User: The target is the Mrr-like N-terminal domain of a restriction system protein from Actinomycetes, and the binder is a nanobody of 121 residues, numbered straight along the chain. How does the starting design sit?
Target sequence: MVGKEVLKQWLVEALSELGGSAHHVRIAERIWAVHEGELRAAGDLFYTWQYDLRWAAQLLRNEGYLQKIDGRSKGIWNLTEAGRMSSSVSATEAIHIEGHVE
Starting binder sequence: QVQLQESGGGLVQPGGSLRLSCAASGRLFGDYAMSWFRQAPGKEREFVAVALSGGGRKFYADSVQGRFTVSRDDAKNTVYLQMNSLKPEDTAVYYCAITEPDDFDFEPKYWGQGTQVTVSA

Predicted complex (target, then binder):
């Protein structure tokens, strides 16, 4: 059963498939299309995961994989160059998921 | 209009502990999140921890995981940050912040003035 720790990886994965820039609703739709089975089996995360994406996004911003919010395009999340390169990881290393749940 | 007042910063040796507090005054609605950010000299402000409303759900930056604990007292509209095993890298101005429940960008609307934490031998 997956916990909220996977959301960083899934967010980068989904955003990369959407071209590196997308509204968070589109990102959530993509995550659902790919990971529905895992989410349905995830207990409380099934109900919280869309809200928890905000936390995952903030961790990615700390790490330099997601651009910080600049106020111009509310709701639009953008990968940085580093984030784009991490999503093509078959040539490099996968993004490590390190979040802790309390 | 919401106002945030931080306290508890100071100078501490590596390995030491500090407890920050931040009291919110004013009218708050819904499932607002209370969070801590920090800004080290020469760096951009970064997320540290968040306490979501109503259930004790919490999230931490990887760099503080296992060493910091965020908590809140909703009766007092106060968020706390217990900082243990402090490292020189934790030296920063620490800011309390509130994000409204419908902000999916997680962009805080209200910020405190900041409190200095210095970790030095």
């Amino acid at each position: 059963m997956v916990g909220k720790e996977v959301l960083k990886q899934w967010l980068v994965e989904a955003l990369s498939e959407l071209g590196g820039s997308a509204h968070h609703v589109r990102i959530a739709e993509r995550i659902w299309a790919v990971h529905e089975g895992e989410l349905r089996a995830a207990g409380d995360l099934f109900y919280t995961w869309q809200y928890d994406l905000r936390w995952a996004a903030q961790l990615l911003r700390n790490e330099g994989y997601l651009q910080k919010i600049d106020g111009r395009s509310k709701g639009i999340w953008n990968l940085t160059e580093a984030g784009r390169m991490s999503s093509s990881v078959s040539a490099t290393e996968a993004i490590h998921i390190e979040g802790h749940v309390e | 209009q919401v106002q945030l007042q931080e306290s508890g910063g100071g100078l501490v040796q590596p390995g030491g502990s500090l407890r920050l507090s931040c009291a919110a005054s004013g009218r708050l609605f819904g499932d607002y999140a209370m969070s801590w950010f920090r800004q080290a000299p020469g760096k951009e402000r970064e997320f540290v921890a968040v306490a979501l409303s109503g259930g004790g759900r919490k999230f931490y930056a990887d760099s503080v995981q296992g060493r910091f604990t965020v908590s809140r007292d909703d009766a007092k509209n106060t968020v706390y940050l217990q900082m243990n095993s402090l490292k020189p890298e934790d030296t920063a101005v620490y800011y309390c912040a509130i994000t409204e429940p419908d902000d999916f960008d997680f962009e805080p609307k209200y910020w405190g003035q900041g409190t200095q934490v210095t970790v030095s031998a």

Advisor: Every structure and every binding outcome discussed here is computed; nothing has been measured. In the model, the nanobody covers a helical face of the target centred on Arg54, Trp55 and Gln58, and reaches a loop from Lys68 to Gly75. From CDR2, the binder's Phe59 lies against target Lys4, Asp52 and Trp55, while Arg57 pairs with target Asp52. From CDR3, Phe104 covers target His24 and Arg54, Phe106 covers Arg54 and Gln58, and Asp105 touches target Ile69 and hydrogen-bonds Trp77 and the backbone of Gly75. Framework residues help: Phe47 covers target Trp55, Gln58 and Leu59, and Asp62 forms a salt bridge with Lys8.

User: Step 1 is Ala33→Ile/Glu100→Asp, in CDR1 and CDR3. Neither residue has a steady target contact. Is the binder improved?

Advisor: It appears so; predicted binding is better, and both replacements are carried forward. Ile33 now rests on target Trp55, while Asp100 makes only a marginal contact with Arg54. Elsewhere, the binder's Glu107 gains contact with target Ile69. The likely reason is that a larger greasy side chain gives Trp55 more to lie against, though the two changes were not separated.

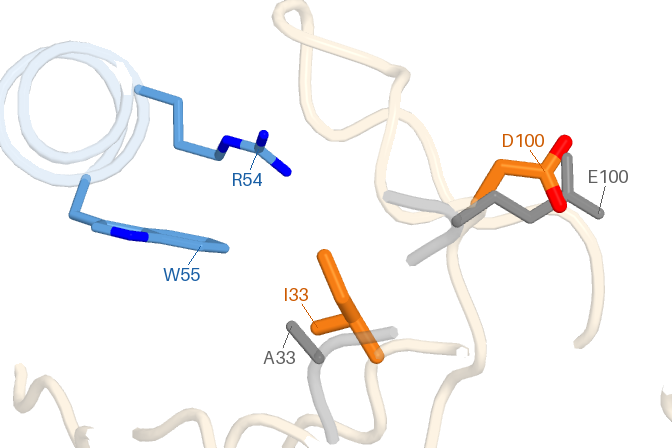
Ala33→Ile/Glu100→Asp near target Arg54 and Trp55, with the old side chains in gray, the new ones in orange and the target's residues in blue. In every panel, a dashed line is a polar contact in that particular model; a bond that most other predictions lack is treated as absent in the text.

User: Step 2 is Ile33→Thr/Val50→Ile/Asp105→Gly. Ile33 and Val50 both touch target Trp55, and Asp105 is the CDR3 acid at the loop. Is binding preserved?

Advisor: No, it's much reduced in the predictions, so the running best stands. The model finds no placement it trusts for this variant, so there are no new contacts to compare. Glycine has no side chain to replace Asp105's bonds to target Trp77 and Gly75, which may be part of the problem, but the three changes can't be told apart.

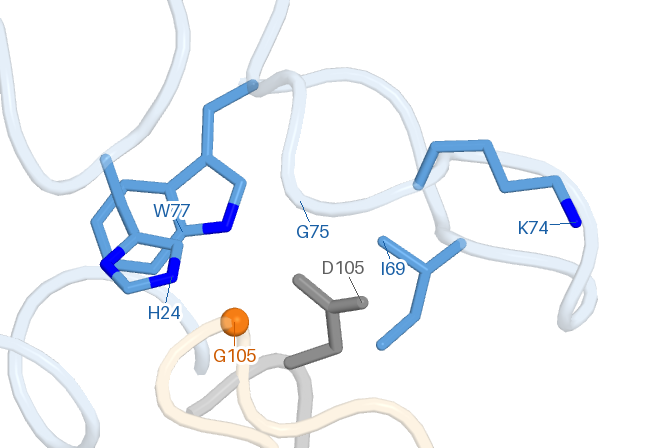
Asp105→Gly, with target His24, Ile69, Lys74, Gly75 and Trp77.

User: Step 3 is Thr99→Ile/Phe106→Leu, both in CDR3. Thr99 has no steady contact; Phe106 now lies on target Trp55 and Gln58. Does this cost us anything?

Advisor: No, it gains predicted binding, and both replacements are kept. Leu106 lies against target Arg54 and Trp55, and its backbone hydrogen-bonds Gln58. Ile99 only grazes Trp55, while the binder's Leu52, in CDR2, picks up contact with that same tryptophan. Perhaps the smaller leucine fits more closely here than the bulky ring did.

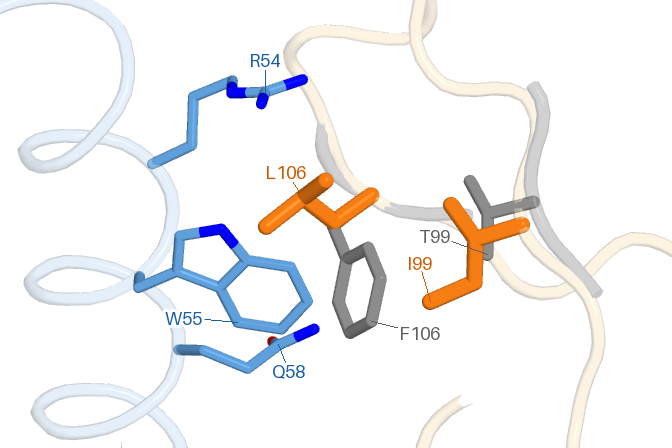
Thr99→Ile/Phe106→Leu, with target Arg54, Trp55 and Gln58.

User: Step 4 is Phe59→Asn/Phe104→Tyr, one aromatic residue in CDR2 and one in CDR3. Is the interaction likely to be reinforced?

Advisor: No, likely undermined: predicted binding is worse, and the running best stays. Tyr104 keeps target His24 and Arg54, adds Trp77, and its side chain hydrogen-bonds the backbone of Gln50. Asn59 hydrogen-bonds target Lys4 and still touches Trp55, but loses Asp52. The binder's Leu52 also comes away from Trp55. A plausible reason is that small, polar asparagine covers less of this surface than phenylalanine, and the new hydrogen bonds don't make up for it.

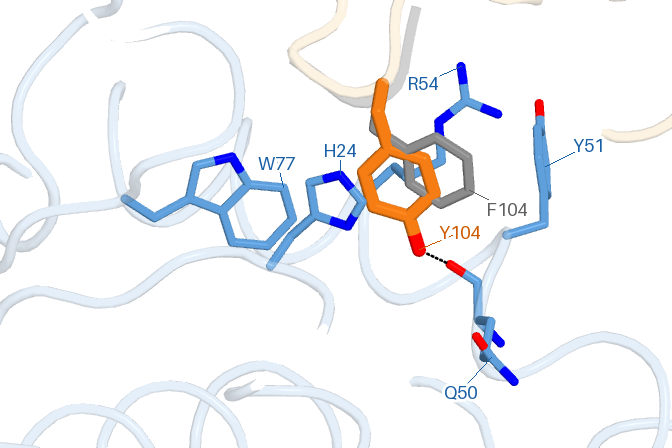
Phe104→Tyr, with target His24, Gln50, Tyr51, Arg54 and Trp77.

User: Step 5 is Phe104→Met/Asp105→Glu, neighbours in CDR3. The second keeps the negative charge but lengthens the side chain. Is the binder improved?

Advisor: It appears not; predicted binding is far worse, and the running best is unchanged. Yet the contacts look healthy. Met104 holds target His24 and Arg54 and adds Trp77, while Glu105 keeps all of Asp105's contacts and adds a salt bridge with Arg61. The only listed loss is a hydrogen bond from the backbone of the binder's Arg45 to target Lys68. That seems too little to account for so large a drop, so the contacts leave this result unexplained.

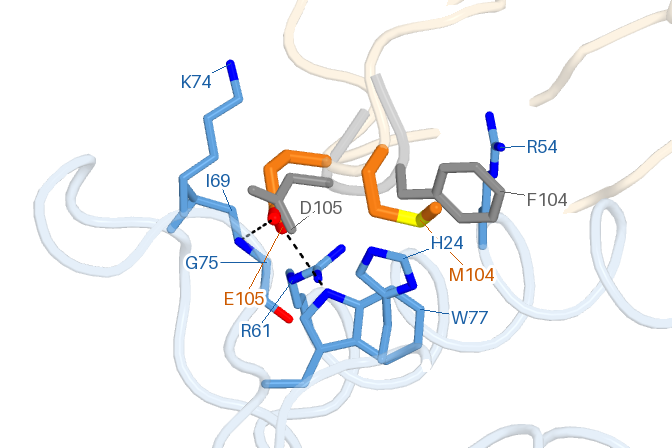
Phe104→Met/Asp105→Glu, with target His24, Arg54, Arg61, Ile69, Lys74, Gly75 and Trp77.

User: Step 6 is Phe59→Leu/Asp105→Asn. One replacement removes a ring, the other a charge. Is binding preserved?

Advisor: No, it's sharply reduced in the predictions, and the running best stays. Leu59 still touches target Trp55 and reaches Leu59 of the target, but gives up Lys4 and Asp52. Asn105 keeps target Ile69 and Trp77 but loses the bond to Gly75's backbone. Losing a negative charge beside a lysine-bearing loop could well hurt, though the share of each replacement is unknown.

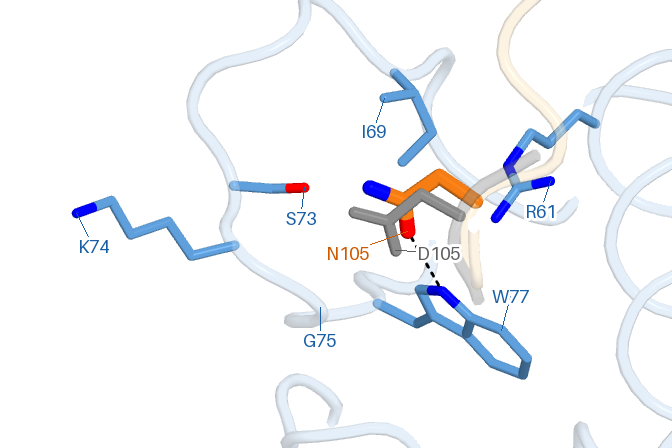
Asp105→Asn, with target Arg61, Ile69, Ser73, Lys74, Gly75 and Trp77.

User: Step 7 is Lys58→Thr/Pro101→Ile/Phe104→Glu. Lys58, in CDR2, grazes target Lys4; Pro101's backbone bonds Arg54; Phe104 covers His24 and Arg54. Does this cost us anything?

Advisor: No, it gains predicted binding, and all three replacements are carried forward. Glu104 hydrogen-bonds target His23 and His24 and lies against His24, Lys74 and Gly75. Thr58's backbone bonds Lys4, and Ile101's backbone bonds Tyr51. Around them, the binder's Asp102 bonds Arg54 through its backbone, Asp103 forms a salt bridge with Lys74, and Asp105's backbone bonds Arg61. An acid plausibly suits a patch of histidines and lysine better than a greasy ring, but the gain belongs to the trio.

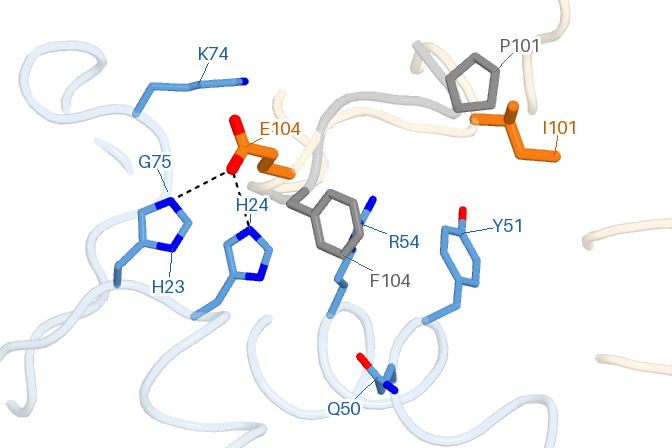
Pro101→Ile/Phe104→Glu, with target His23, His24, Gln50, Tyr51, Arg54, Lys74 and Gly75.

User: Step 8 is Asp103→Ser/Leu106→Ile, again in CDR3. Is the interaction likely to be reinforced?

Advisor: No, likely undermined; predicted binding is worse, so the running best holds. Ser103 keeps its backbone bond to target Arg54 but loses the salt bridge with Lys74. Ile106 still covers Arg54, Trp55 and Gln58, without the backbone bond to Gln58. The binder's Asp105 also loses a salt bridge with Lys74, and Glu104 its bond to His23. The weakened charge pairing around Lys74 is the likeliest reason, with Ile106's share unclear.

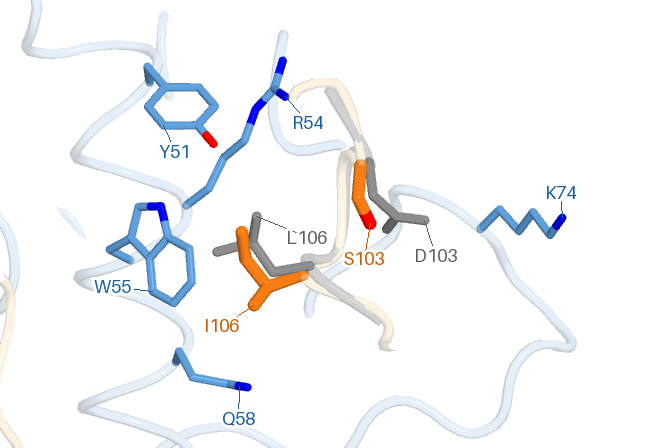
Asp103→Ser/Leu106→Ile, with target Tyr51, Arg54, Trp55, Gln58 and Lys74.

User: Step 9 is Ser35→Leu/Val50→Leu/Ile101→Gln. Ser35 barely meets target Trp55, Val50 lies on it, and Ile101 bonds Tyr51 through its backbone. Is the binder improved?

Advisor: It appears not; predicted binding is far worse, and the running best stays. Leu50 keeps target Trp55, Leu35 just grazes Gln58, and Gln101 touches Tyr51 without the backbone bond. The wider losses say more: the binder's Leu52 leaves Trp55, Thr58 its bond to Lys4, and Asp62 its salt bridge with Lys8. One reading is that the added bulk at 35 and 50 shifts the nanobody, though the three changes aren't separated.

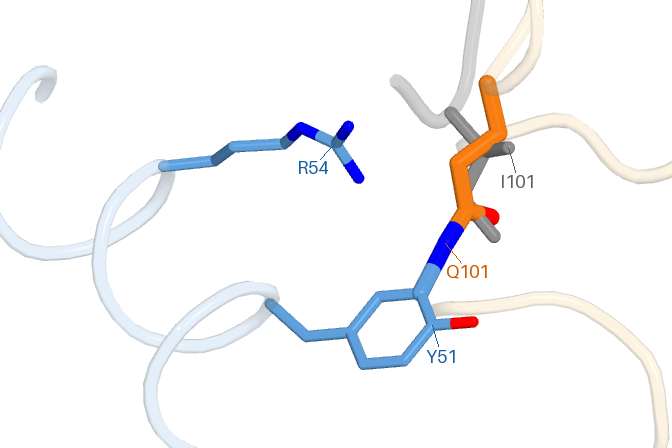
Ile101→Gln beside target Tyr51 and Arg54, with the old binder laid onto the new pose.

User: Step 10 is Leu52→Glu/Phe59→Tyr, both in CDR2. Leu52 touches target Tyr51 and Trp55. Is binding preserved?

Advisor: No, it's reduced in the predictions, and the running best remains. Glu52 hydrogen-bonds target Tyr51 but drops Trp55. Tyr59 fares well on paper: it keeps Lys4 and Trp55, touches Tyr51 and hydrogen-bonds Asp52. Three backbone bonds vanish, though, from the binder's Thr58, Ile101 and Asp102. A charged side chain is probably a poor stand-in for a greasy one beside Trp55, but Tyr59 can't be cleared or blamed.

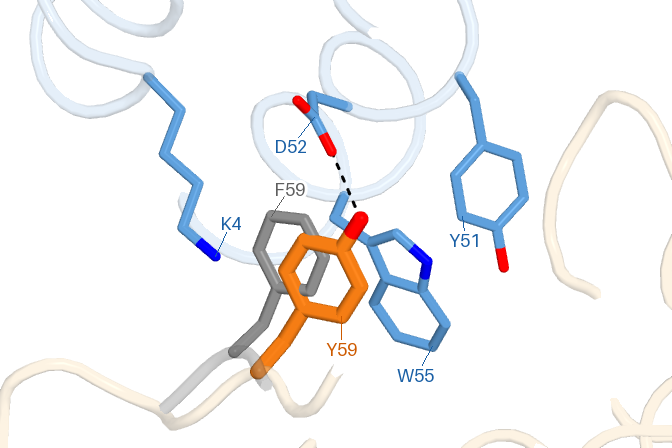
Phe59→Tyr, with target Lys4, Tyr51, Asp52 and Trp55.

User: Step 11 is Ile101→Leu/Leu106→Met, trading greasy residues for greasy ones. Does it cost us anything?

Advisor: No cost; predicted binding holds at about the same level. With no gain, the running best stays as it was. Leu101 keeps the backbone bond to target Tyr51. Met106 keeps Arg54, Trp55 and the backbone bond to Gln58, and adds contact with Tyr51. Similar size and greasiness probably explain why so little changes.

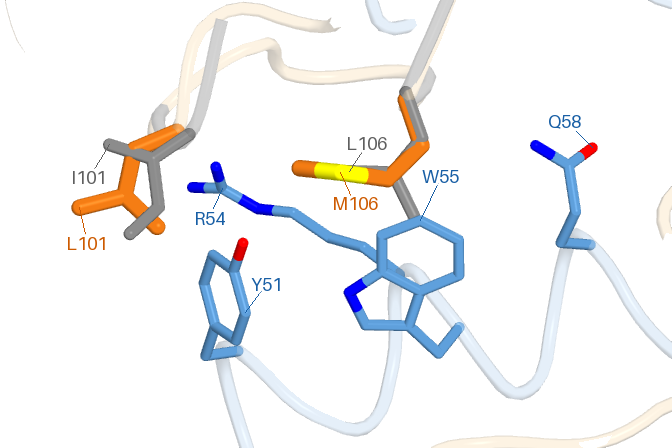
Ile101→Leu/Leu106→Met, with target Tyr51, Arg54, Trp55 and Gln58.

User: Step 12 is Arg57→Tyr/Asp105→Pro/Leu106→Gly. Arg57 touches target Thr48 and pairs with Asp52. Is the interaction likely to be reinforced?

Advisor: No, likely undermined, and heavily: predicted binding is far worse, and the running best stands. The model doesn't commit to any pose, so the new contacts can't be read. What is at stake is clear: Arg57's salt bridge, Asp105's bonds around the loop, and Leu106's cover over Arg54 and Trp55. Neither tyrosine nor proline carries the charge of the residue it replaces, a likely handicap, but no single change can be blamed.

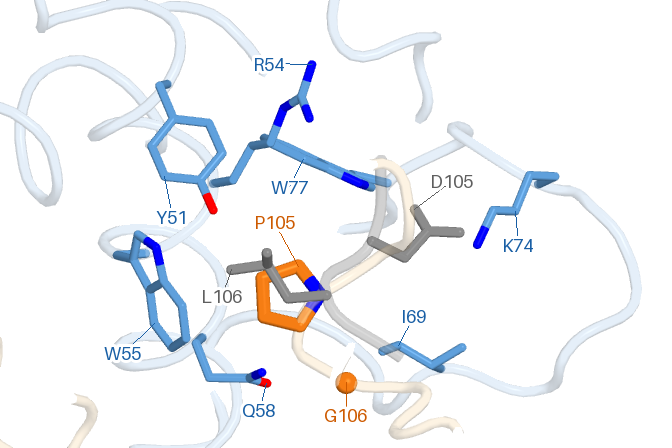
Asp105→Pro/Leu106→Gly, laid onto the earlier design's pose, with target Tyr51, Arg54, Trp55, Gln58, Ile69, Lys74 and Trp77.

User: Step 13 is Arg57→Gly/Ile101→Tyr/Asp103→Lys. Is the binder improved?

Advisor: It appears not; predicted binding is far worse, and the running best is kept. Gly57 has no steady contact, so target Thr48 and Asp52 are both given up. Tyr101 lies on Tyr51, with its backbone now bonding Arg54. Lys103 merely brushes Arg54 and loses the salt bridge with Lys74. Two charge pairs are gone, and a lysine near a target lysine should repel it, which together offer a reasonable explanation.

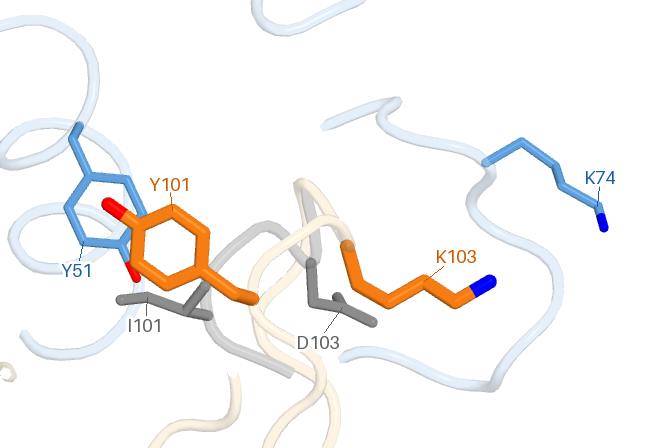
Ile101→Tyr/Asp103→Lys, with target Tyr51 and Lys74.

User: Step 14 is Asp31→Pro/Glu104→Trp/Leu106→Gly. Asp31, in CDR1, has no steady contact. Is binding preserved?

Advisor: No, it's reduced in the predictions, so the running best stays. Pro31 touches nothing steadily either. Trp104 lies on target His24, Gln50 and Tyr51, but the bonds to both histidines and the contact with Lys74 are gone. Gly106 keeps only its backbone bond to Gln58. The binder's Ile99 gains Trp55, while Phe47 loses it. Swapping an acid for a large neutral ring beside histidines and lysine probably hurts, as may the missing side chain at 106.

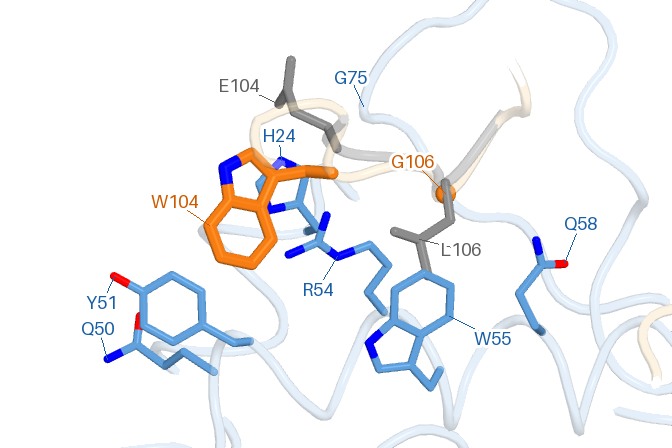
Glu104→Trp/Leu106→Gly, with target His24, Gln50, Tyr51, Arg54, Trp55, Gln58 and Gly75.

User: Step 15 is Glu104→Tyr/Leu106→Pro. Does that cost us anything?

Advisor: Yes, much of the predicted binding is lost, and the running best stands. Tyr104 covers target His24, Arg54 and Trp77 but no longer bonds the histidines or meets Lys74. Pro106 touches Trp55 and Gln58 without a backbone bond to Gln58. The binder's Arg45 and Asp102 lose backbone bonds too. Proline's backbone has no N–H to offer, which may make it awkward in this hydrogen-bonded stretch.

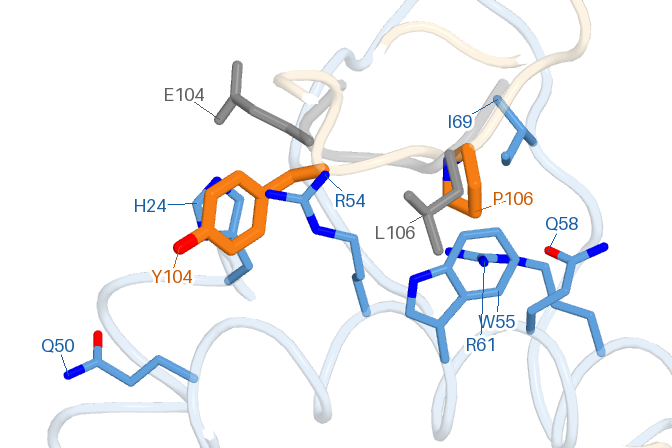
Glu104→Tyr/Leu106→Pro, with target His24, Gln50, Arg54, Trp55, Gln58, Arg61 and Ile69.

User: Step 16 is Phe59→Gln/Leu106→Tyr. Is the interaction likely to be reinforced?

Advisor: No, likely undermined; predicted binding is far worse, and the running best stays. Tyr106 keeps every contact Leu106 had. Gln59 hydrogen-bonds target Lys4 and touches Trp55, but lets go of Asp52. Nearby, the binder's Leu52 loses both Tyr51 and Trp55, and Ile101 its backbone bond to Tyr51. Trading an aromatic ring for a polar chain beside Trp55 is a likely contributor, though Tyr106's extra bulk may also matter.

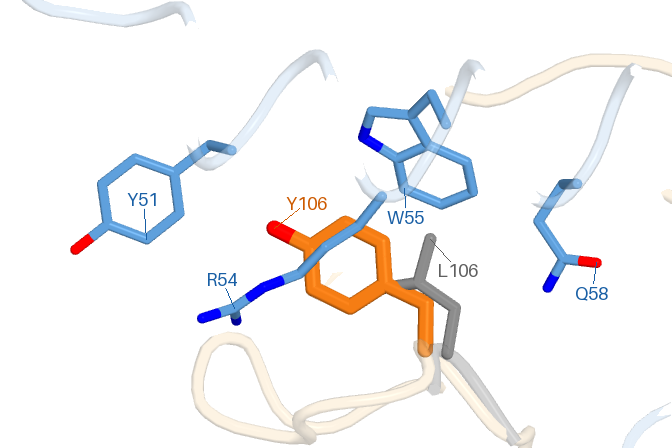
Leu106→Tyr, with target Tyr51, Arg54, Trp55 and Gln58.

User: Step 17 is Val50→Leu/Asp103→Thr/Asp105→Val. Is the binder improved?

Advisor: It appears not; predicted binding is far worse, with no change to the running best. The variant has no pose the model trusts, so its contacts stay unknown. Both aspartates pair with target Lys74 in the running best, and neither replacement can carry that charge. This is the probable weakness, with Leu50's part unresolved.

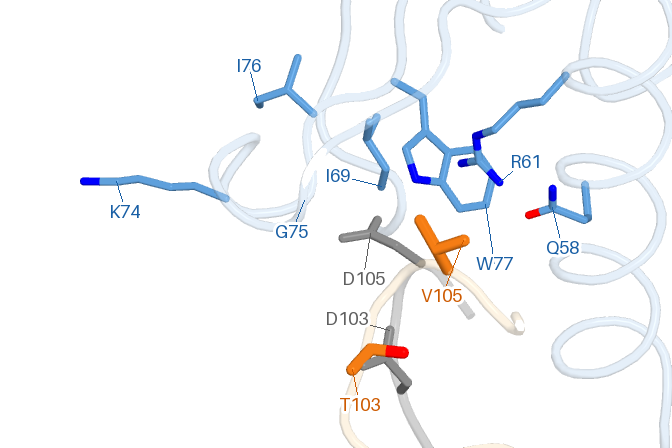
Asp103→Thr/Asp105→Val, with target Gln58, Arg61, Ile69, Lys74, Gly75, Ile76 and Trp77.

User: Step 18 is Phe59→Leu/Glu104→Asn/Asp105→Ile. Is binding preserved?

Advisor: No, it's drastically reduced in the predictions, and the running best remains. Again the model settles on no reliable arrangement. The replacements remove an aromatic ring and two neighbouring acids that face target histidines and Lys74. Losing both negative charges at once is a fair suspect, but the ring's loss can't be set aside.

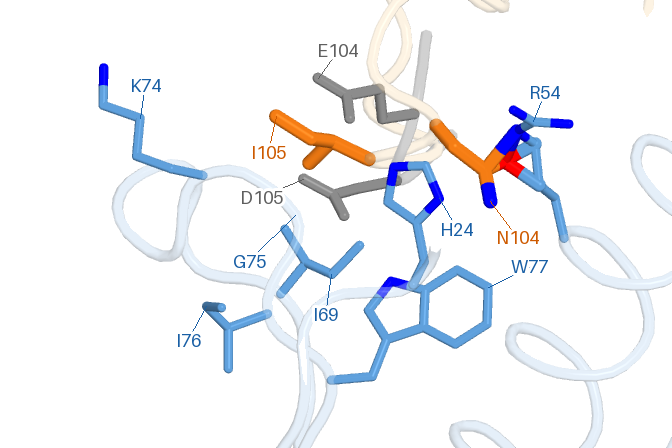
Glu104→Asn/Asp105→Ile, with target His24, Arg54, Ile69, Lys74, Gly75, Ile76 and Trp77.

User: Step 19 is Glu104→Asn/Leu106→Arg. Does it cost us anything?

Advisor: Yes, predicted binding falls far below the running best, which stays in place. Asn104 touches and hydrogen-bonds target Arg54 but loses its bonds to His23 and His24. Arg106 covers Tyr51, Arg54 and Trp55 and keeps the backbone bond to Gln58, yet its positive charge sits close to Arg54's. That repulsion, along with the lost acid at 104, probably outweighs the added reach.

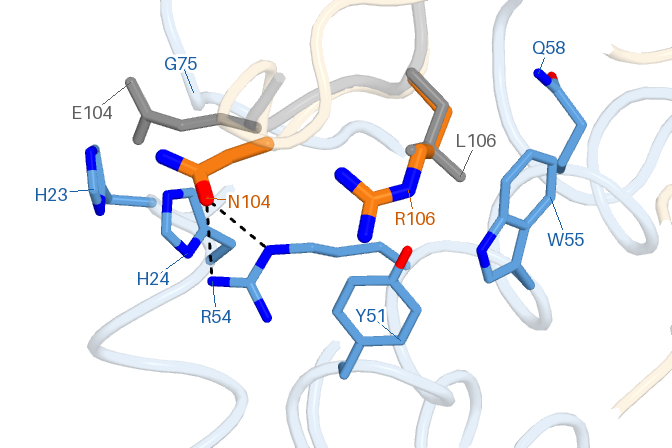
Glu104→Asn/Leu106→Arg, with target His23, His24, Tyr51, Arg54, Trp55, Gln58 and Gly75.

User: So which design comes out on top?

Advisor: The one from step 7, predicted to bind far better than the start, with a confidently modelled interface. It carries Ala33→Ile, Thr99→Ile, Glu100→Asp, Phe106→Leu, Lys58→Thr, Pro101→Ile and Phe104→Glu.
Final binder sequence: QVQLQESGGGLVQPGGSLRLSCAASGRLFGDYIMSWFRQAPGKEREFVAVALSGGGRTFYADSVQGRFTVSRDDAKNTVYLQMNSLKPEDTAVYYCAIIDIDDEDLEPKYWGQGTQVTVSA

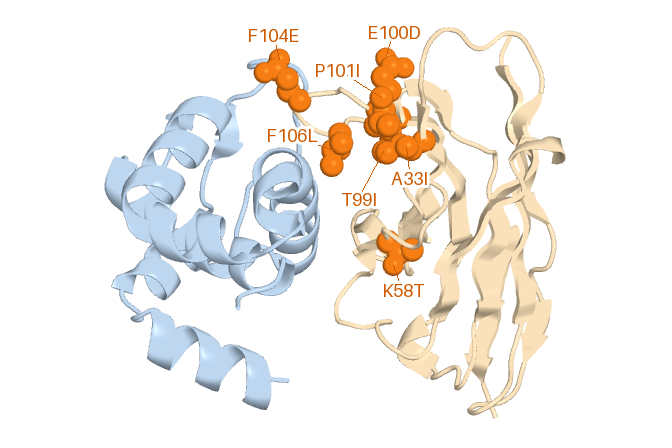
The whole final complex, with the target in pale blue, the binder in pale orange and the side chains that differ from the start as orange spheres.

User: What does this target want from a binder, then?

Advisor: The predictions favor three things. First, greasy cover for target Trp55: isoleucine at 33, valine at 50, leucine at 52, phenylalanine at 59 and leucine at 106. Every departure from Phe59 sits in a losing combination, even the tyrosine that kept most contacts. At 106, leucine arrived with a gain and methionine held level alongside Ile101→Leu; isoleucine, glycine, proline, tyrosine and arginine all appeared in losing sets.

Second, acids in CDR3 facing target His23, His24 and Lys74: Asp103, Glu104 and Asp105. No replacement tried at 103 or 105 kept pace, and nor did Trp, Tyr or Asn in place of Glu104. Position 105 seems particular about more than charge, since the set containing glutamate there also failed, for reasons the contacts don't show.

Third, a positive charge at 57 to pair with target Asp52; both variants without Arg57 fell far behind. At 101, isoleucine and leucine look interchangeable, while glutamine and tyrosine came only in losing company.

What to avoid is a positive charge near target Lys74 or Arg54, polar or charged side chains against Trp55, and glycine or proline at 105 or 106. Because the replacements were always tried in groups, these are leanings for each position, not proofs.